User: The target is an HTH marR-type domain-containing protein.

Target sequence: MSEGVYGEQATGRVTHSLLRLSTAMRSQAWEWAEGAGLTPTQGEILVLLMQRKGPMRLGEIARETALTAATTSDAVSTLEGKGLVEKRRALDDGRALAVRLTARGRTAAKRAAQWPDFLSKAVGTLRDDEQAMFYRTLLKTVRQLEVQGHIPAHRMCVTCSHFEPSKNPKKSLHRCALLDITMSDTDLRLDCSVHETADIATQKKTWKIFAQQA

Starting minibinder sequence: MSDEDVTDEDLRALIEMAFEILDDVMAEIWLDDADPDEAERRFQAAKRGAKAIARRARRILRARR

The predicted pose of the binder on its target:
């Protein structure tokens, strides 16, 4: 039985709050891109490349930005003409082109990425435990959207073969087995350059342990 | 300064530093167009450095018990 009938008021209020935040974020991103002499699309691509911390293929960029292949290619070519990105052949497939920031592109991306500062300041007023719970619940929501096919899968710790969720529900001391390092909820990465996707059975098992913690 | 003087903020910085080492080597491998054997050597060296930082964080956490 869905929550629609019995839990609708809380779910609806959270959803509406997210829609209000989405509107504010789009407005801020637009203002910052215009001030930097970029289209919103160009600014978004630069920020995505900076956050990815590595090269991305055109198809990946298109999927992450929800743009057509043609629109993505045009925007990347314009950014390349401005000296902000460069195209390189992928090391694992010489036919594929990967896009990365130049030094000038990184500087422009840092400026374009300032639009979230208004939101970061608001989040910063929350207590540390509130921020941790907020991040944890956002992470769970993002994961459900991925499972449902509404957004592409991210390179998140929670789907990584190296991820070992805390078995102590009161401590949230997870482990990355690749580095053998202890990680709290707020240390979990949404996009890890060395991510290795776990098989489905492992993802379900680790998720059951992770998602049921308070 | 002993390991017991390390704050929770310092431990988070150690975790971030360990991942920065891996992120940087992955970016450098792409930039330098390294052959597969060289890329593997660079990655393994970076992984060793990141693990050394992780061991320090683990030691500090255990000392706080």
């Amino acid at each position: 039985m869905s929550e629609g009938v019995y839990g609708e008021q809380a779910t609806g209020r959270v959803t509406h709050s997210l829609l209000r935040l989405s509107t504010a974020m789009r407005s801020q991103a637009w203002e910052w891109a215009e001030g930097a002499g970029l289209t919103p699309t160009q600014g978004e691509i630069l920020v995505l490349l900076m956050q990815r911390k590595g090269p991305m293929r055109l198809g990946e960029i298109a999927r992450e930005t929800a743009l057509t292949a043609a629109t993505t290619s045009d925007a990347v070519s314009t950014l390349e003409g401005k000296g902000l990105v460069e195209k390189r052949r992928a090391l694992d497939d010489g036919r594929a082109l990967a896009v990365r920031l130049t030094a000038r592109g990184r500087t422009a991306a840092k400026r374009a990425a300032q639009w979230p500062d208004f939101l970061s300041k608001a989040v910063g007023t929350l207590r540390d435990d509130e921020q941790a719970m907020f991040y944890r619940t956002l992470l769970k929501t993002v994961r459900q959207l991925e499972v449902q096919g509404h957004i592409p899968a991210h390179r998140m710790c929670v789907t990584c073969s190296h991820f070992e969720p805390s078995k102590n529900p009161k401590k949230s001391l997870h482990r990355c087995a690749l580095l053998d390092i202890t990680m709290s909820d707020t240390d979990l990465r949404l996009d890890c350059s060395v991510h290795e996707t776990a098989d489905i059975a492992t993802q379900k098992k680790t998720w059951k342990i992770f998602a049921q913690q308070a | 300064m002993s390991d017991e003087d390390v704050t929770d903020e310092d431990l988070r910085a150690l975790i971030e530093m360990a991942f920065e080492i891996l992120d940087d080597v992955m970016a450098e491998i792409w930039l330098d167009d390294a052959d597969p054997d060289e890329a593997e050597r660079r990655f393994q060296a970076a992984k060793r450095g990141a693990k050394a930082i992780a061991r320090r964080a683990r030691r500090i956490l255990r000392a706080r018990r």

Model: Every structure and outcome here comes from prediction rather than measurement.

User: Should the D23M candidate bind the target worse than the starting design, our template?

Model: Yes, it is predicted to be far worse, so the template stays. Asp23, on the binder's first helix, forms a salt bridge with target Arg189, hydrogen-bonds to Ser193 and rests against Lys53. Methionine has no charge and is a poor hydrogen-bond partner, which may explain the drop, but the candidate cannot be placed reliably on the target.

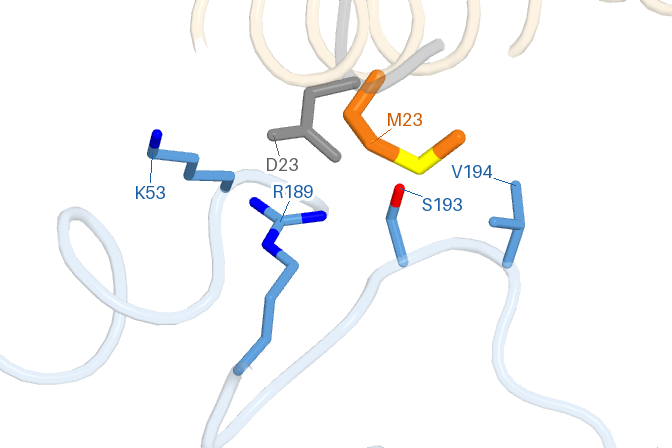
D23M is laid onto the template's pose, with the old side chain gray, the new one orange, and target Lys53, Arg189, Ser193 and Val194 blue. These views use one predicted model apiece and draw its polar contacts as dashes; the text follows the consensus of the predictions, so the two can differ.

User: Does I15K help or hurt?

Model: It helps in the prediction. Ile15, on the binder's first helix, touches only target Ile181. Lysine keeps that contact and adds a hydrogen bond to the Thr182 backbone and a salt bridge with Asp187. Its long carbon chain and charged tip seem to suit a hydrophobic spot with polar groups nearby. This candidate becomes the template.

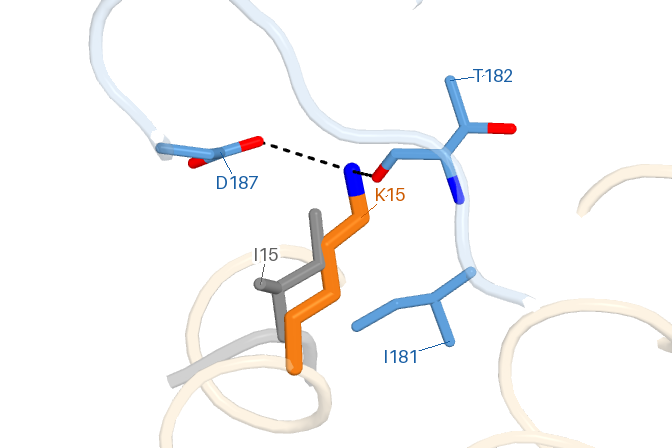
I15K is shown with target Ile181, Thr182 and Asp187.

User: If we swap in W30Q and R58Q, does the binder hold on any differently?

Model: Yes, it is expected to hold on better. On the first helix, Gln30 keeps tryptophan's contact with target Pro55 and its backbone hydrogen bond with Leu91, but leaves Arg57 and Ala90. On the second, Arg58's salt bridge with target Asp180 and bonds to the Leu179 and Asp180 backbone give way to hydrogen bonds from Gln58 to Thr182's backbone and side chain. Either substitution could account for the gain, and both enter the template.

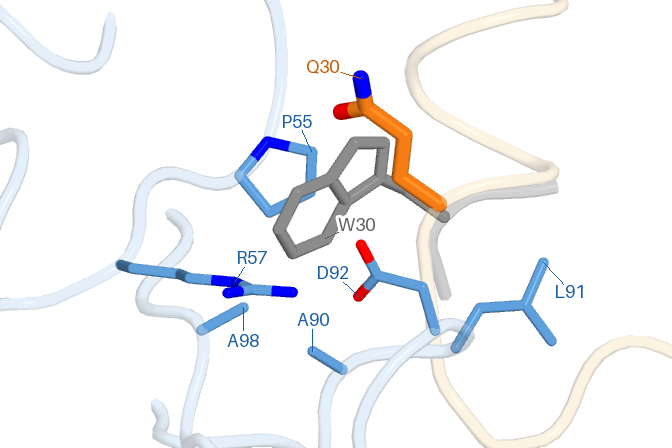
W30Q is shown with target Pro55, Arg57, Ala90 and Leu91.

User: Can you tell me whether A27D with K51W improves or worsens binding?

Model: The pair greatly worsens predicted binding and is dropped. Binder Ala27, on the first helix, grazes target Lys53, Gly54 and Pro55, while Lys51, on the second, lies against target Leu179. The new charge or the bulky ring might fit poorly, but there is no dependable model of the complex to say which.

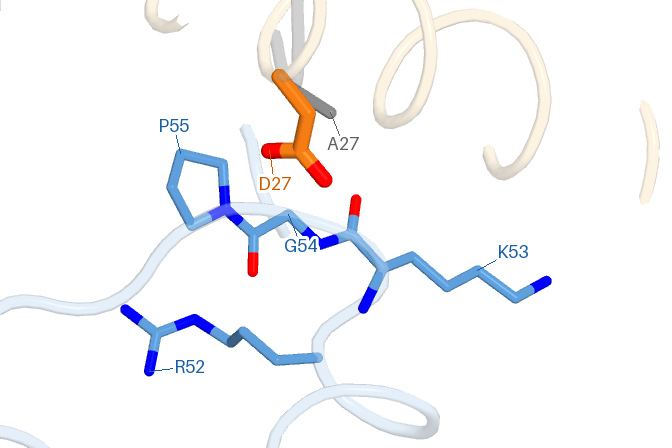
A27D is laid onto the template's pose beside target Arg52, Lys53, Gly54 and Pro55.

User: Should a candidate with D23P and Q30F bind worse than the template?

Model: Yes, far worse by prediction, so neither is kept. Its position on the target is uncertain, leaving it unclear whether Phe30 preserves glutamine's contacts with target Pro55 and Leu91. Proline removes the carboxylate that engages target Arg189 and Ser193, and it tends to break helices. That makes D23P a likely cause, though Q30F may contribute.

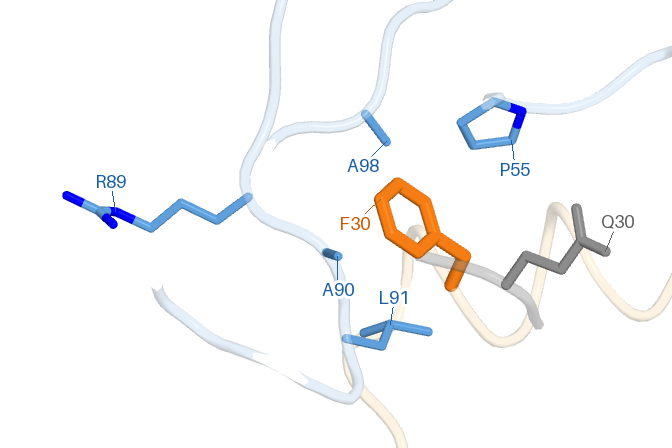
Q30F is shown with target Pro55, Arg89, Ala90 and Leu91.

User: Does F19H help or hurt?

Model: It hurts predicted binding badly, and the template keeps Phe19. This first-helix residue nestles among target Cys176, Leu179, Met183, Arg189 and Cys192, whereas histidine reaches only Leu179 and Arg189. The smaller, more polar ring probably fills this largely hydrophobic site poorly. A new salt bridge from binder Arg55 to target Asp180 does not compensate.

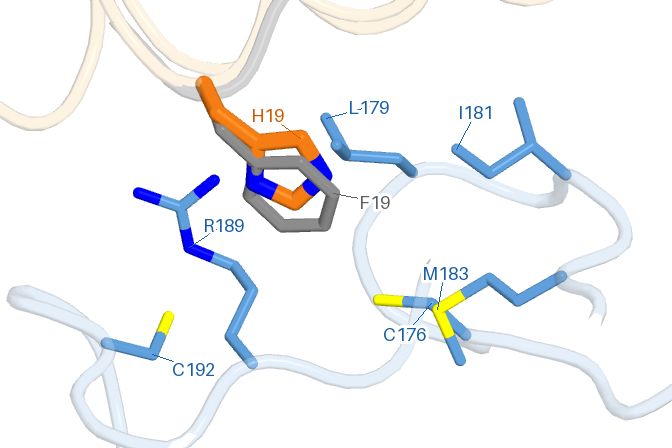
F19H is shown among target Cys176, Leu179, Met183, Arg189 and Cys192.

User: If we swap in L61E, does the binder's hold change?

Model: Not really; the computed result is about the same, and the template stays. Leu61, late in the binder's second helix, only brushes target Thr182. Glutamate lies more fully against it, while binder Lys15 loses some packing against target Asp187. Position 61 appears to tolerate a charge.

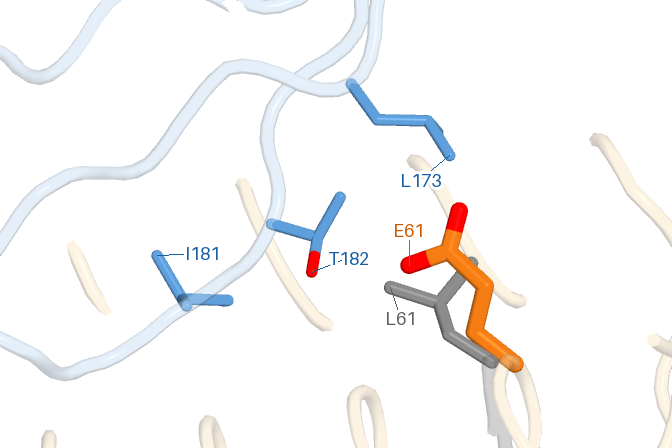
L61E is shown with target Leu173, Ile181 and Thr182.

User: Do D23Q and D32W together improve or worsen binding?

Model: They worsen it sharply in the prediction and are set aside. Binder Gln23 hydrogen-bonds to the backbone of target Gln51 and Arg52 and still contacts Ser193, but the salt bridge with Arg189 is gone. At the first helix's end, Trp32 leans on target Arg88, replacing aspartate's packing and backbone hydrogen bond with Arg89. Binder Lys15 also loses its bridge to target Asp187. The missing charge pairs may matter most, though neither substitution is tested alone.

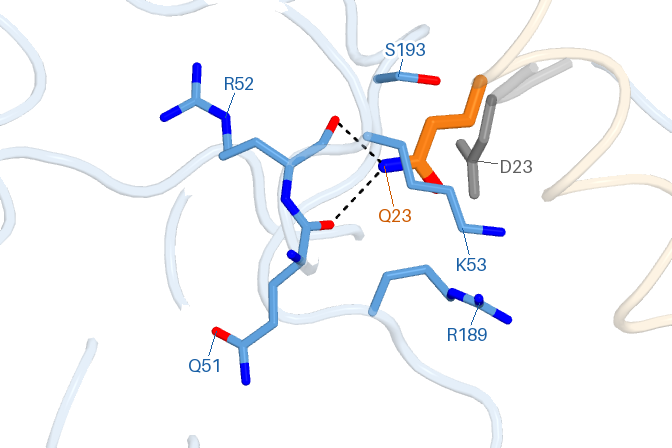
D23Q is shown with target Gln51, Arg52, Lys53, Arg189 and Ser193.

User: In deciding what to keep, should we expect D33I with K47L to bind worse than the template?

Model: No, it is predicted to bind better, and it becomes the template. In the binder's loop, position 33 trades a faint touch on target Arg88 for one on Leu91. On the second helix, Leu47 meets target Leu178 as lysine did, plausibly a better hydrophobic match. Binder Asp32 also gains a salt bridge with target Arg88. The credit belongs to the pair.

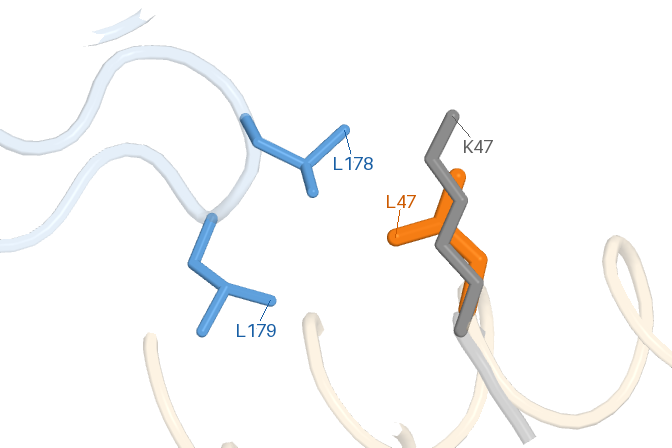
K47L is shown with target Leu178 and Leu179.

User: Does R62D help or hurt?

Model: Neither; predicted binding is about the same, so Arg62 stays. Near the end of the binder's second helix, neither side chain makes lasting contact with the target, which may explain why reversing the charge is tolerated. Elsewhere, binder Arg55 gains a salt bridge with target Asp180, while the bridge to Asp187 and some packing on Val194 and Ile181 disappear.

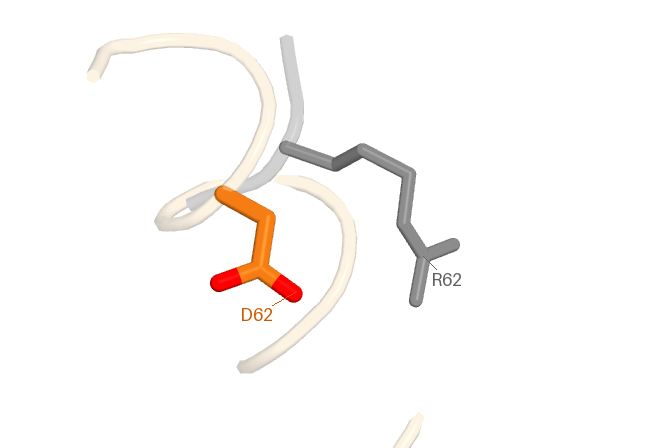
R62D is shown with no target residue near enough to draw.

User: If we swap in A34Y and Q58K, does the binder hold on any differently?

Model: Yes, it is predicted to lose some hold, so the template is unchanged. In the binder's loop, Ala34 skims target Leu91, and tyrosine finds no consistent partner. Binder Lys58 pairs with target Asp180 but gives up glutamine's packing on Ile181 and hydrogen bonds to Thr182. Those contacts may be worth more than the salt bridge, although position 58 has only changed alongside another residue.

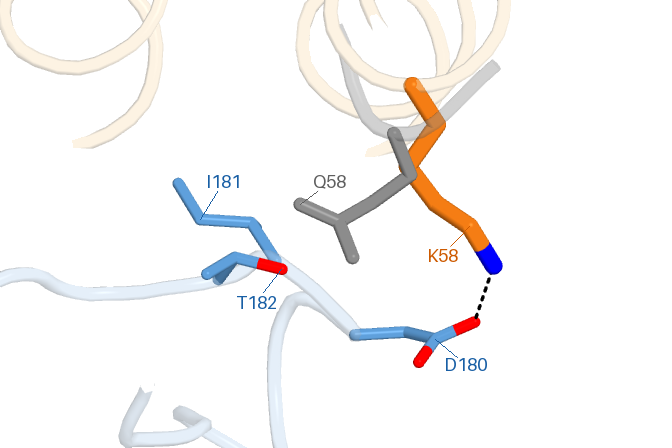
Q58K is shown with target Asp180, Ile181 and Thr182.

User: Can you tell me whether Q30E with L61E improves or worsens binding?

Model: Neither; the pair looks neutral in the prediction and is not carried forward. Binder Glu30 keeps the contacts with target Pro55 and Leu91, loses Asp92 and adds a salt bridge with Arg57. Binder Glu61 only grazes target Thr182, which leucine contacts more fully in this template. The effects may be small or may cancel.

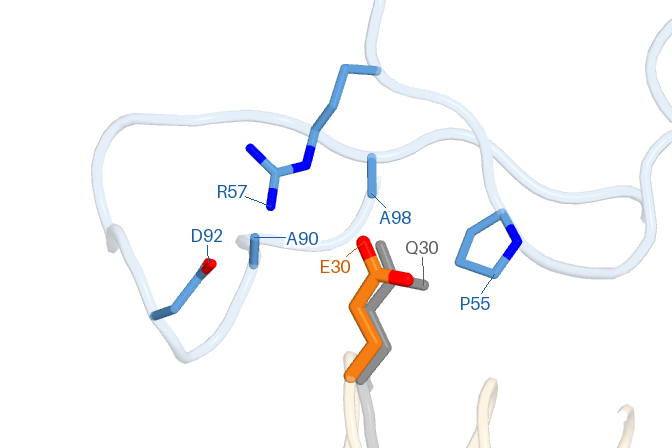
Q30E is shown with target Pro55, Arg57 and Asp92.

User: Should F19K with I33Q bind worse than the template?

Model: Yes, it is expected to be far worse, and it is dropped. Binder Lys19 still touches target Arg189 and bonds to the Asp187 backbone, but abandons Cys176, Leu179, Met183 and Cys192. Binder Gln33 loses isoleucine's light touch on target Leu91, and the nearby backbone bond to Leu91 and salt bridge with Arg88 also vanish. Given the histidine result, losing Phe19's packing is probably the main cost.

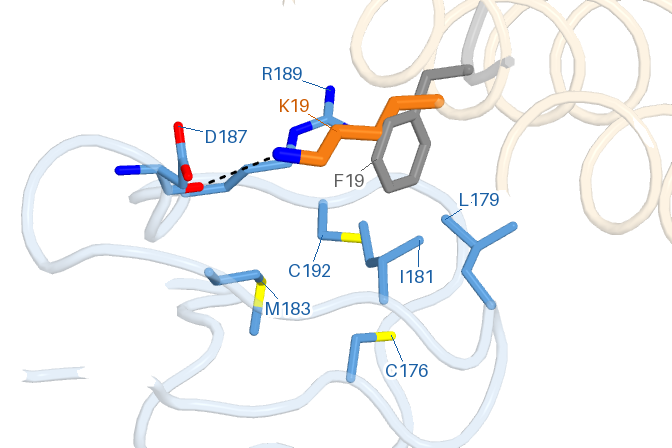
F19K is shown among target Cys176, Leu179, Met183, Asp187 and Arg189.

User: Does F19Y with D32M help or hurt?

Model: It hurts modelled binding severely, so neither is kept. Binder Tyr19 touches the same target residues as phenylalanine. Binder Met32 loses aspartate's salt bridge with target Arg88 and scarcely reaches Leu91, and binder Leu31 also parts from Arg88. Those losses, or a hydroxyl in a hydrophobic site, could be responsible; the contacts do not settle it.

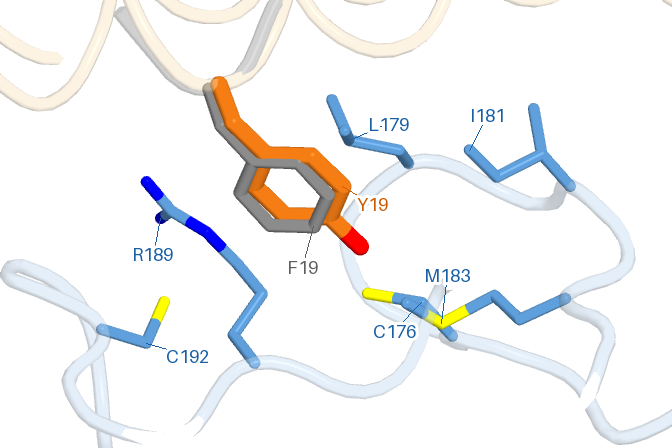
F19Y is shown among target Cys176, Leu179, Met183, Arg189 and Cys192.

User: If we swap in A18I and L61F, does the hold change?

Model: Yes, the predicted hold weakens, and the template stays. On the first helix, Ile18 presses on target Leu179, which alanine hardly reaches. Binder Phe61 keeps leucine's contact with target Thr182 and adds Leu173, while binder Lys51 loses target Leu179. Crowding is possible, but the contacts do not clearly explain the decline.

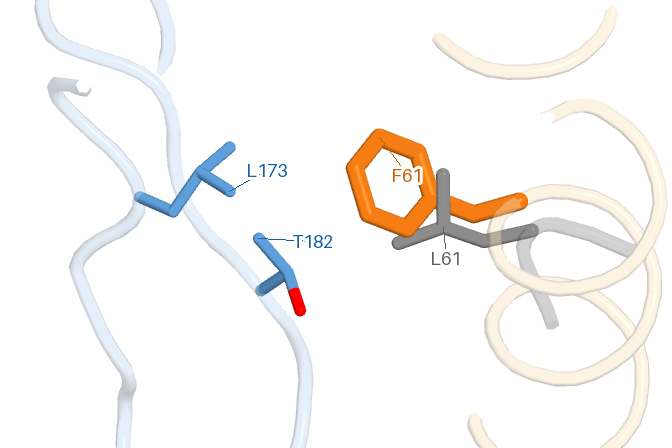
L61F is shown with target Leu173 and Thr182.

User: Which design is best overall?

Model: The template carrying I15K, W30Q, D33I, K47L and R58Q. It is predicted to bind far better than the start, with a confidently modelled interface.

Final sequence: MSDEDVTDEDLRALKEMAFEILDDVMAEIQLDIADPDEAERRFQAALRGAKAIARRAQRILRARR

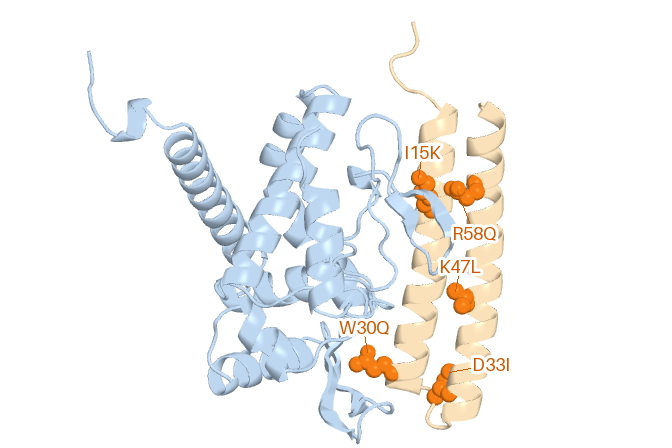
The final complex shows the target in pale blue, the binder in pale orange, and side chains that differ from the start as orange spheres.

User: What does this target want from a binder?

Model: The predictions favor two anchors on the first helix: phenylalanine at 19, in the hydrophobic site around target Leu179 and Met183, and aspartate at 23, facing target Arg189 and Ser193. Every candidate replacing either fares far worse. Lysine at 15 adds predicted strength, apparently by combining packing on target Ile181 with polar bonds to Thr182 and Asp187.

On the less direct evidence of paired substitutions, they favor glutamine at 30 and 58, hydrogen-bonded to target Leu91 and Thr182 respectively, hydrophobic side chains at 33 and 47, and aspartate at 32 opposite target Arg88. Binder Leu22, Met26 and Phe43 cover target Val194, though they are untested.

The predictions argue against polar replacements at 19, losing the charge at 23, and adding bulk at 18 and 61 together. Acidic residues at 61 or 62 appear tolerated without benefit, and an extra contact or salt bridge does not by itself promise better predicted binding.